Reading a minibinder's interface with a YdgH/BhsA/McbA-like protein

The target, a YdgH/BhsA/McbA-like domain-containing protein: MKNVKTLIAAIALSTLSFGSFAAQEVTSAPAGQERIGVVSATTNSSNLSDLQDQLAAKADAANASSYRIISAGGNDTLSGNAELYK

The starting minibinder, 93 residues long: SNYHLTLGEALDILQEGKDIKVVIDYIERLIKDDKNAANILLFTKNVLEDGLYSKEILKAIIVALSSFKVKNPNIRKDIEEYRKKAKVALAQL

The predicted pose of the binder on its target:
């Protein structure tokens, strides 16, 4: 399996703006980063991309470098959790 | 079975190249409850984006996505989109 985080992050990187980077979505806990918490989101839209966007926004607000979605569920109301790393 | 992998653990097993039978069992368990559709959709998205699949994993995903009876139109749309993507990926192997 390839470590996609290393390759894609190098290309997509680094609009360094003051105060924040956009946290990178990853599929595995990244080497060299520590787990700093979990965030949760719920959406009534039943729209998976809305759930993903909300989790990403919460990872950004927590100043995470990356996050991984570790659960999702529901029907008309979708909920999910993301693990945060920095 | 009473083993409960999380989405993250299932991806870890695939990333490490371990015995994929555990991941197949995880996928097959998810289809037992329509509330798991979002879980399998996110699993599928990550598997396809990172290339974390074999023919066996893709076939299990396609079966799972074809099995959900969720009526919600947004979830139905995502199921069809990812089922098609999984079929395209399978055809290339």
């Amino acid at each position: 399996m390839k470590n996609v985080k290393t390759l894609i992050a190098a290309i997509a990187l680094s609009t360094l703006s003051f105060g924040s980077f956009a946290a990178q979505e990853v599929t595995s806990a990244p080497a060299g980063q520590e787990r700093i918490g979990v965030v949760s989101a719920t959406t009534n839209s039943s729209n998976l991309s809305d759930l993903q966007d909300q989790l990403a926004a919460k990872a950004d607000a927590a100043n995470a470098s990356s996050y991984r979605i570790i659960s999702a569920g529901g029907n008309d109301t979708l909920s999910g959790n993301a693990e945060l790393y920095k | 079975s009473n083993y409960h992998l999380t989405l993250g653990e299932a991806l870890d097993i695939l990333q490490e190249g371990k015995d994929i039978k555990v991941v197949i069992d995880y996928i097959e368990r998810l289809i037992k409850d329509d509330k798991n559709a979002a879980n399998i959709l996110l699993f599928t998205k990550n598997v396809l984006e990172d290339g974390l699949y074999s023919k066996e994993i893709l076939k299990a995903i396609i079966v799972a996505l074809s099995s959900f009876k969720v009526k919600n139109p947004n979830i139905r749309k995502d199921i069809e989109e990812y089922r098609k993507k999984a079929k395209v990926a399978l055809a290339q192997l």

The site centers on the target's strand from Arg68 to Gly73, together with helical Leu48 and Gln52 and loops bearing Glu25, Thr27, Ser46 and Asn75. The binder meets it through helices 1, 3 and 5 and a loop. Every structure and outcome here is a computer prediction, and none is a laboratory measurement.

Each variant makes replacements in the incumbent, the best binder so far. These carry forward only when the variant is predicted to beat it.

We begin with T6V and G8W. Binder Thr6 grazes target Ile70, and Gly8 hydrogen-bonds through its backbone to target Arg68. Does predicted binding get worse or better? Worse, most likely. Trp8 lies against target Arg68 and Ile70, but the hydrogen bond is gone, while Val6 still only grazes. The bulky ring may hold helix 1 off the strand, though the valine could share the blame.

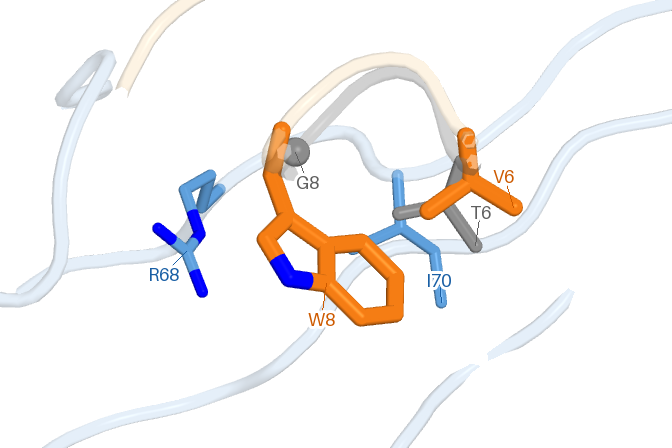
G8W and T6V beside target Arg68 and Ile70, with old side chains gray, new ones orange and target residues blue. Only one of the repeated predictions is pictured each time, with dashes for its possible hydrogen bonds; only those that persist from model to model count as bonds in the text.

Binder Asp50, in helix 3, touches and hydrogen-bonds to target Thr27. We need a binder at least as good as the incumbent, so does D50Q clear that bar? Yes, it is predicted to match it, and the incumbent stays. Gln50 keeps the contact without the hydrogen bond, suggesting that this bond contributes little.

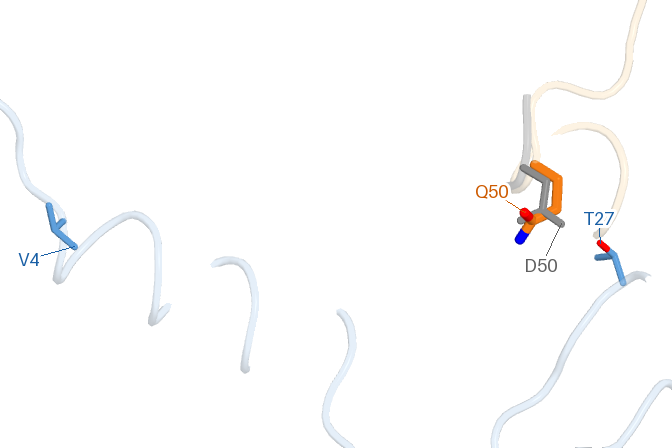
D50Q with target Val4 and Thr27.

Binder Asn39, in helix 3, brushes target Ala72. Is N39D a predicted improvement or a regression? Neither; it performs on par. Asp39 rests against that alanine and hydrogen-bonds to its backbone, but binder Leu42 loses target Ile69. A new hydrogen bond need not bring a net gain.

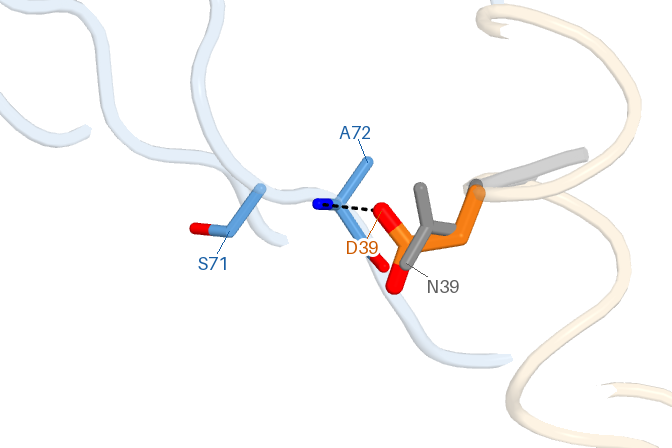
N39D with target Ser71 and Ala72.

In helix 1, binder Asp12 forms a salt bridge with target Arg68, while Leu14 has no regular target contact. Is D12A with L14A an expected upgrade or a downgrade? A downgrade. Ala12 touches target Ser28 but cannot pair with the arginine, and binder Lys45 also loses its salt bridge to target Glu25. Lost charge pairing is a plausible cause, although trimming Leu14 could also loosen the binder's own fold.

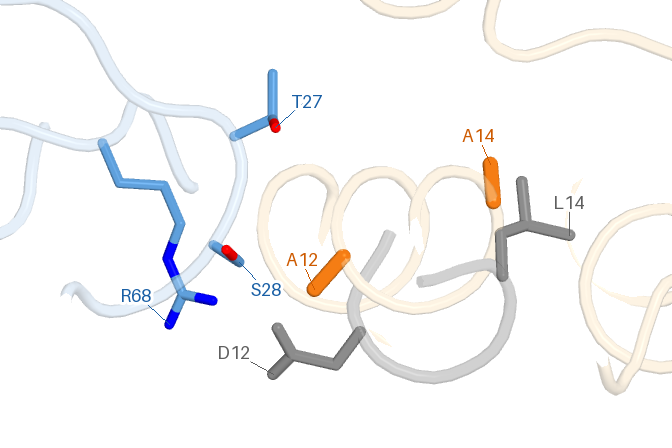
D12A and L14A with target Thr27, Ser28 and Arg68.

D50I returns to binder Asp50, with its contact and hydrogen bond to target Thr27. Does predicted binding get worse or better? Better, most likely, and D50I is carried forward. Ile50 sits against the threonine with no hydrogen bond. Threonine has a methyl group as well as a hydroxyl, and a nonpolar neighbor can cover it without the cost of stripping water from a charge. That may explain why isoleucine helps where polar glutamine does not.

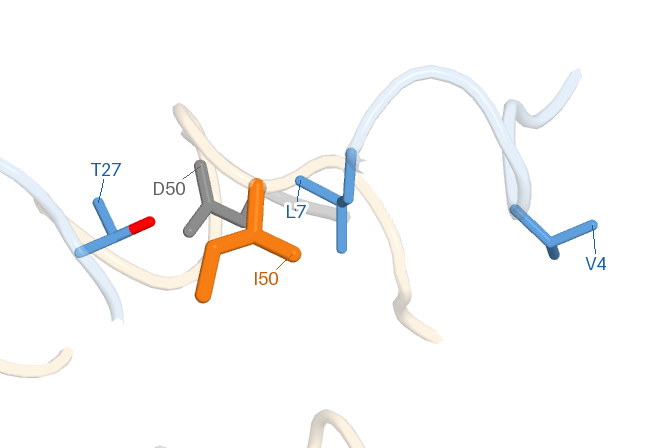
D50I with target Val4, Leu7 and Thr27.

Next come L7F and N46D. Binder Leu7 lies along target Ile69, Ile70 and Ser71, sharing a backbone hydrogen bond with Ile70; binder Asn46 skims target Thr27. Is this variant expected to at least equal the incumbent? Yes, and to surpass it, so both replacements stay. Phe7 keeps the leucine's contacts, and Asp46 settles against Thr27 despite the like charge of nearby target Glu25. Binder Lys35, Ala38 and Asn39 also gain contacts around the strand's end. The broad ring may cover the strand better, but neither replacement can be credited alone.

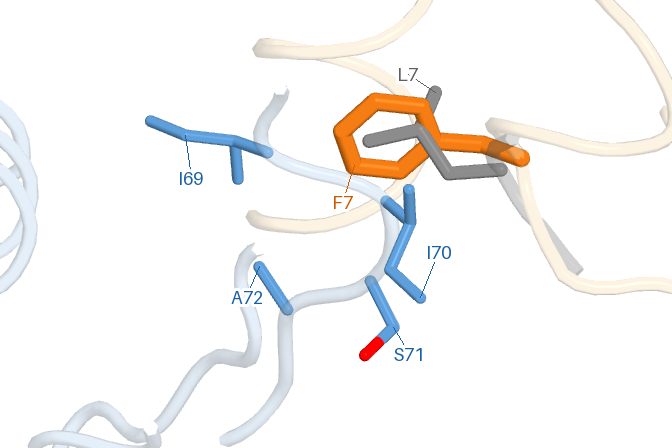
L7F with target Ile69, Ile70, Ser71 and Ala72.

Binder Gly17 sits in a loop with no lasting target contact, and Ile50 leans on target Thr27. Is G17R with I50E an improvement or a regression in predicted binding? A regression. Arg17 finds no partner, and Glu50 still touches the threonine. Restoring a charge there probably undoes the nonpolar advantage, though the loop may also miss its flexible glycine.

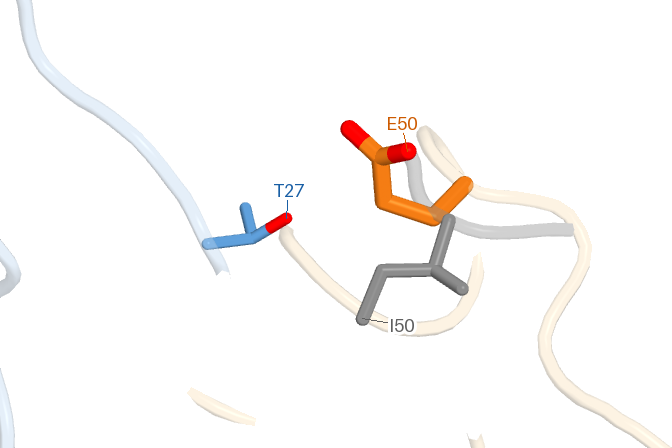
I50E with target Thr27.

Binder Asp46 touches target Thr27 near Glu25, while Asn74, in helix 5, hydrogen-bonds to target Ser46 and the backbone of Ser45. Is D46E with N74R a modelled upgrade or a downgrade? A downgrade. Glu46 leaves the threonine but stays near the like charge, and Arg74 lies against target Ser46 and Asn47 without the hydrogen bonds. Binder Phe7 and Gly8 lose their backbone bonds to the strand. Despite new bonds elsewhere, the longer side chains seem to seat the binder less well.

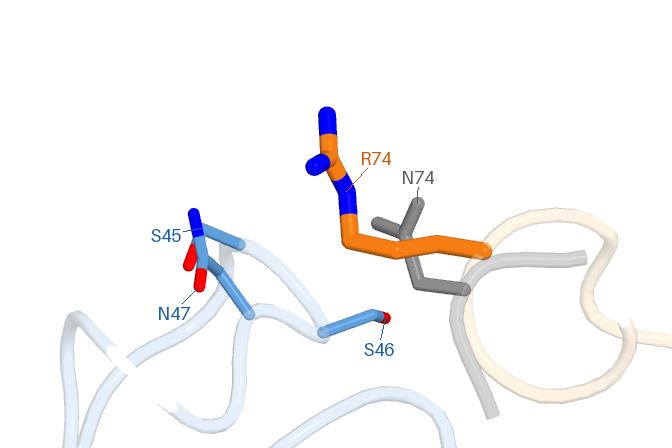
N74R with target Ser45, Ser46 and Asn47.

Now take I50V and N72D. Binder Ile50 contacts target Thr27, and the binder's loop residue Asn72 hydrogen-bonds to target Ser46 and Asp76. Does computed binding get worse or better? Better, most likely, and the pair enters the incumbent. Val50 preserves the nonpolar contact. Asp72 keeps the bond to Ser46 but now faces Asp76 as a like charge, while binder Asn74 gains a hydrogen bond to target Asn47. That bond may help, but the contacts do not clearly explain the gain.

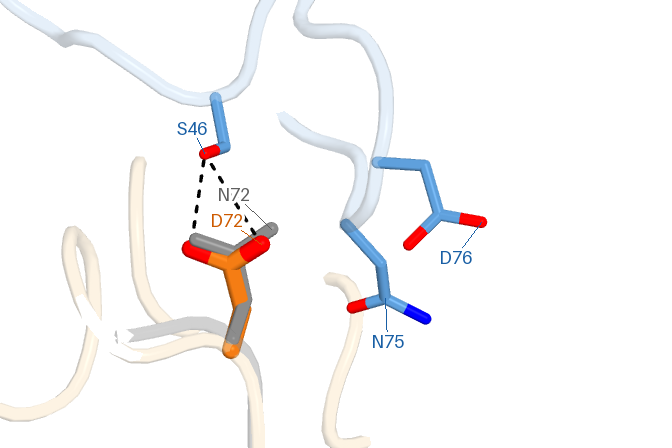
N72D with target Ser46, Asn75 and Asp76.

Binder Asp72 hydrogen-bonds to target Ser46, and binder Asn74 to both Ser46 and Asn47. Does D72E with N74M meet the incumbent's standard? Yes, it is predicted to match it, and is set aside. Glu72 touches target Ser46 and Asn75, still near Asp76, and Met74 touches target Asn47. Added surface contact may offset the lost hydrogen bonds, which appear dispensable.

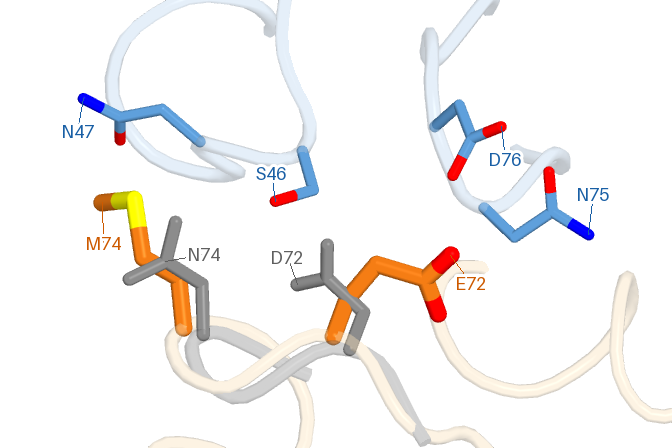
D72E and N74M with target Ser46, Asn47, Asn75 and Asp76.

Binder Lys45 now only brushes target Glu25 and Gln52, and the binder's loop residue Val70 grazes target Asn75. Is K45L with V70H a predicted improvement or a regression? A regression. His70 touches and hydrogen-bonds to Asn75, while Leu45 keeps just a faint contact with Gln52. Perhaps removing a positive charge near target Glu25 and binder Asp46 costs more than the new bond returns.

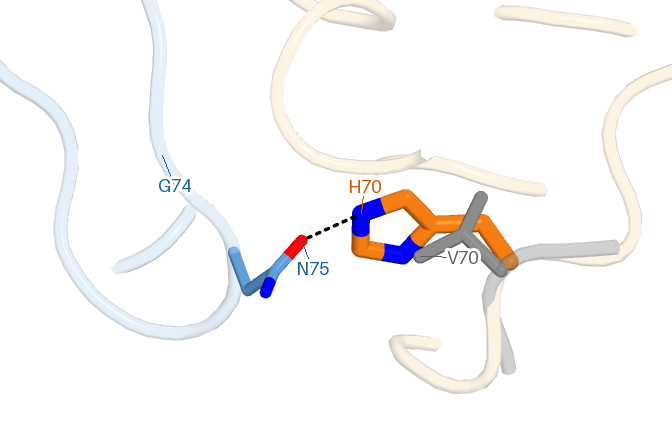
V70H with target Gly74 and Asn75, the old binder overlaid on the new pose.

Binder Glu49, in helix 3, skims target Thr27, and Asp78, in helix 5, rests against target Leu48. Is E49M with D78N an expected upgrade or a downgrade? A downgrade. Met49 makes fuller contact with Thr27 and Asn78 stays on Leu48, but binder Phe7 and Gly8 lose their backbone bonds to target Ile70. Either replacement might be shifting the binder off the strand.

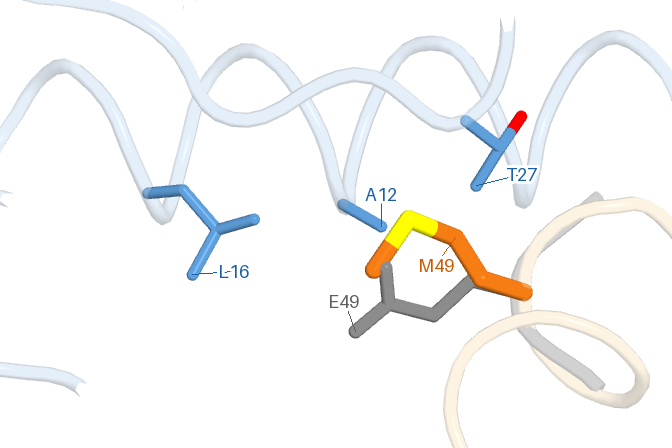
E49M with target Ala12, Leu16 and Thr27, the old binder overlaid on the new pose.

E49A alone shortens binder Glu49, with its light touch on target Thr27. Does predicted binding get worse or better? Most likely neither. Ala49 has no persistent target contact, so the glutamate apparently contributes little.

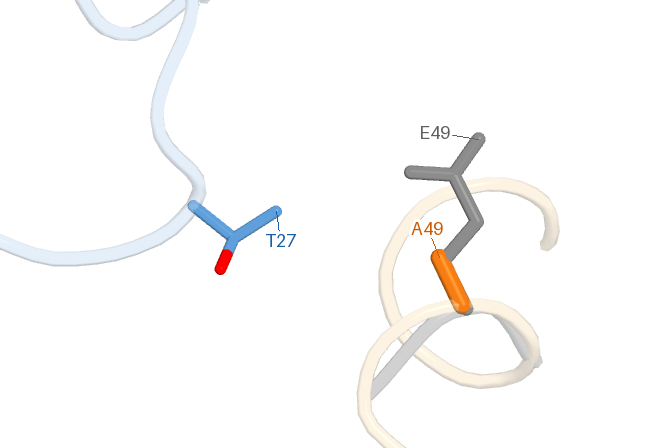
E49A with target Thr27.

Binder Asn39 now hydrogen-bonds to the backbone of target Ala72. Is N39A expected to be at least as good as the incumbent? Yes, it matches it. Ala39 merely grazes that residue, while binder Thr6 gains a bond to the backbone of target Ile70 and touches Ser71. As with N39D, a hydrogen bond from position 39 seems optional.

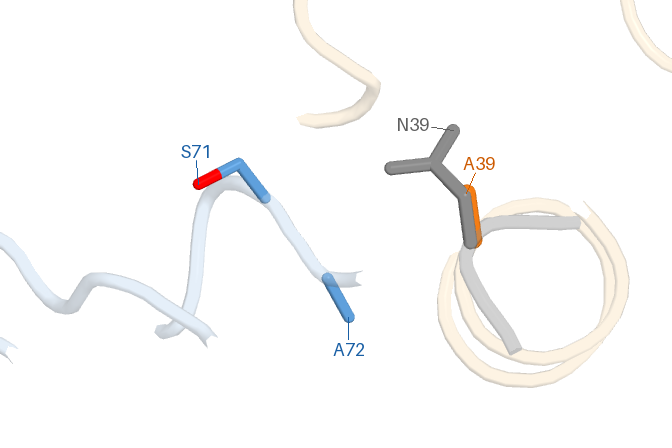
N39A with target Ser71 and Ala72.

Binder Phe7 covers target Ile69, Ile70 and Ser71, and Ile75, in helix 5, lightly touches target Ser46, Asn75 and Leu78. Is F7N with I75V an improvement or a regression in modelled binding? A large regression. Asn7 keeps its contact and backbone bond with Ile70 but loses the flanking residues, and binder Gly8 loses its own bond to Ile70. Val75 no longer reaches Leu78. The likelier cause is a small polar group covering the strand poorly, though it is not tested alone.

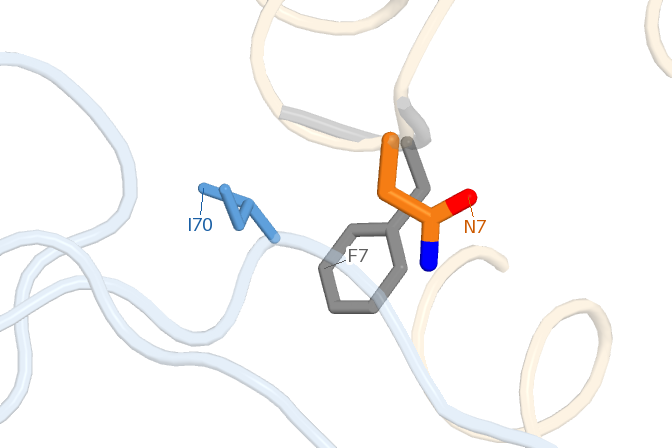
F7N with target Ile70, the old binder overlaid on the new pose.

Binder Ala38, in helix 3, sits against target Ala72 and Gly73, and Glu49 skims target Thr27. Is A38L with E49M a predicted upgrade or a downgrade? A steep downgrade. Leu38 additionally reaches target Leu78, and Met49 lies against Thr27. However, binder Lys35 loses its backbone bond to target Gly74, and binder Leu41 and Asp78 both lose target Leu48. The leucine may be wedging the surfaces apart.

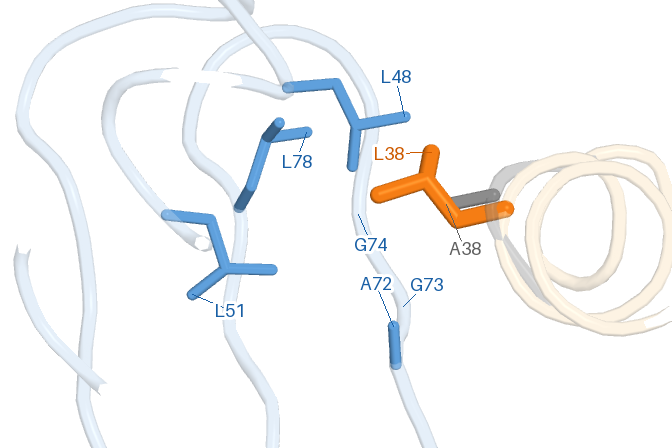
A38L with target Leu48, Ala72, Gly73 and Leu78, the old binder overlaid on the new pose.

F7L and D78E alter binder Phe7, on the target's Ile69 to Ser71 stretch, and binder Asp78, on target Leu48. Does predicted binding get worse or better? Much worse, most likely. Leu7 loses Ser71, Glu78 loses Leu48, and binder Gly8 and Asn39 lose hydrogen bonds to the strand. This fits a preference for the aromatic ring, but earlier incumbents managed with leucine, so Glu78 may account for much of the drop.

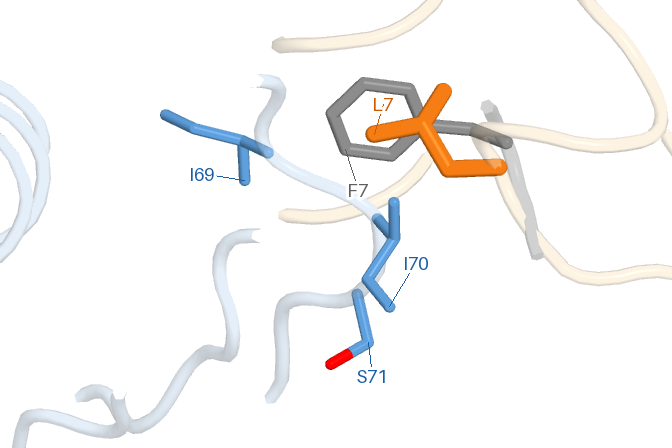
F7L with target Ile69, Ile70 and Ser71, the old binder overlaid on the new pose.

A38L by itself enlarges binder Ala38, which lies against target Ala72 and Gly73. Is this variant predicted to hold level with the incumbent? No, it falls far short. The prediction settles on no reliable bound arrangement, so contacts cannot be assigned. The leucine is enough to cause the loss, probably because the helix passes too close to the strand to accommodate it.

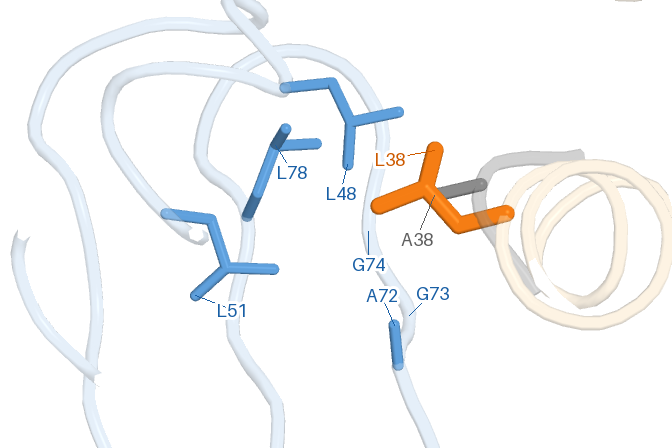
A38L with target Leu48, Ala72, Gly73 and Leu78.

Binder Leu11, in helix 1, grazes target Thr27, while Ala38 rests on target Ala72 and Gly73. Is L11W with A38K an expected improvement or a regression? A large regression, again without a trustworthy model of the complex. Lysine would bring both length and charge into the space that seems too tight for leucine. The tryptophan's share is unknown.

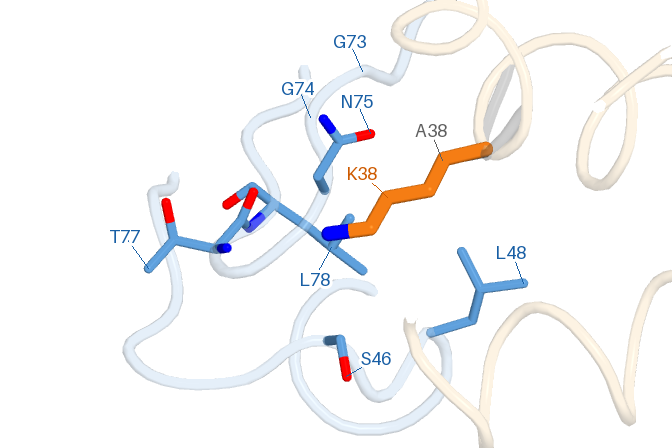
A38K with target Leu48, Gly73, Gly74 and Leu78, the variant overlaid on the earlier design's pose.

The best design overall carries L7F, N46D, D50V and N72D. It is predicted to bind far better than the start, with a confidently modelled interface.

Its sequence: SNYHLTFGEALDILQEGKDIKVVIDYIERLIKDDKNAANILLFTKDVLEVGLYSKEILKAIIVALSSFKVKDPNIRKDIEEYRKKAKVALAQL

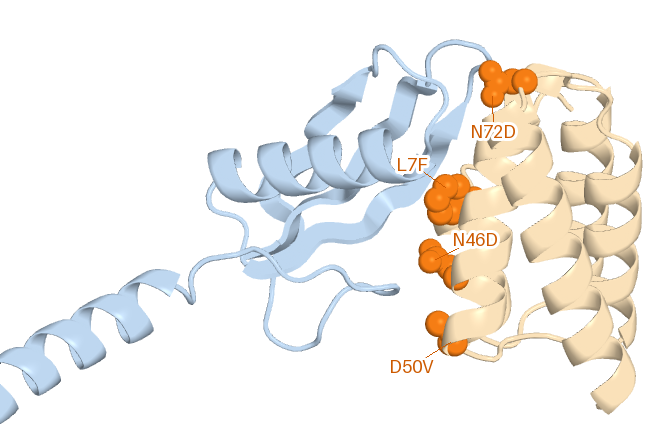
The final complex, with the target pale blue, the binder pale orange and side chains that differ from the start as orange spheres.

The predictions favor a binder that lies close along the target's strand. That means a large nonpolar side chain at binder position 7, preferably phenylalanine, and glycine at 8, both making backbone bonds to target Ile70. Binder Asp12 pairs with target Arg68, and binder Lys35 bonds through its backbone to target Gly74. Position 38 should stay as small as alanine, the clearest restriction found.

Around this core, the favored design has binder Leu41, Leu42 and Asp78 against target Leu48, and a branched nonpolar residue, isoleucine or valine, at 50 beside target Thr27. Binder Asp46 also meets that threonine, while binder Asp72 and Asn74 hydrogen-bond to the loop around target Ser46, though a longer pair there does about as well. Binder positions 39 and 49 tolerate alanine.

The predictions argue against bulk at binder position 38 and, less firmly because the replacements come in pairs, against bulk at 8, a smaller or polar residue at 7, glutamate at 50, and giving up Asp12, Lys45 or Asp78. An added contact is seldom favored when it costs the backbone bonds to the strand.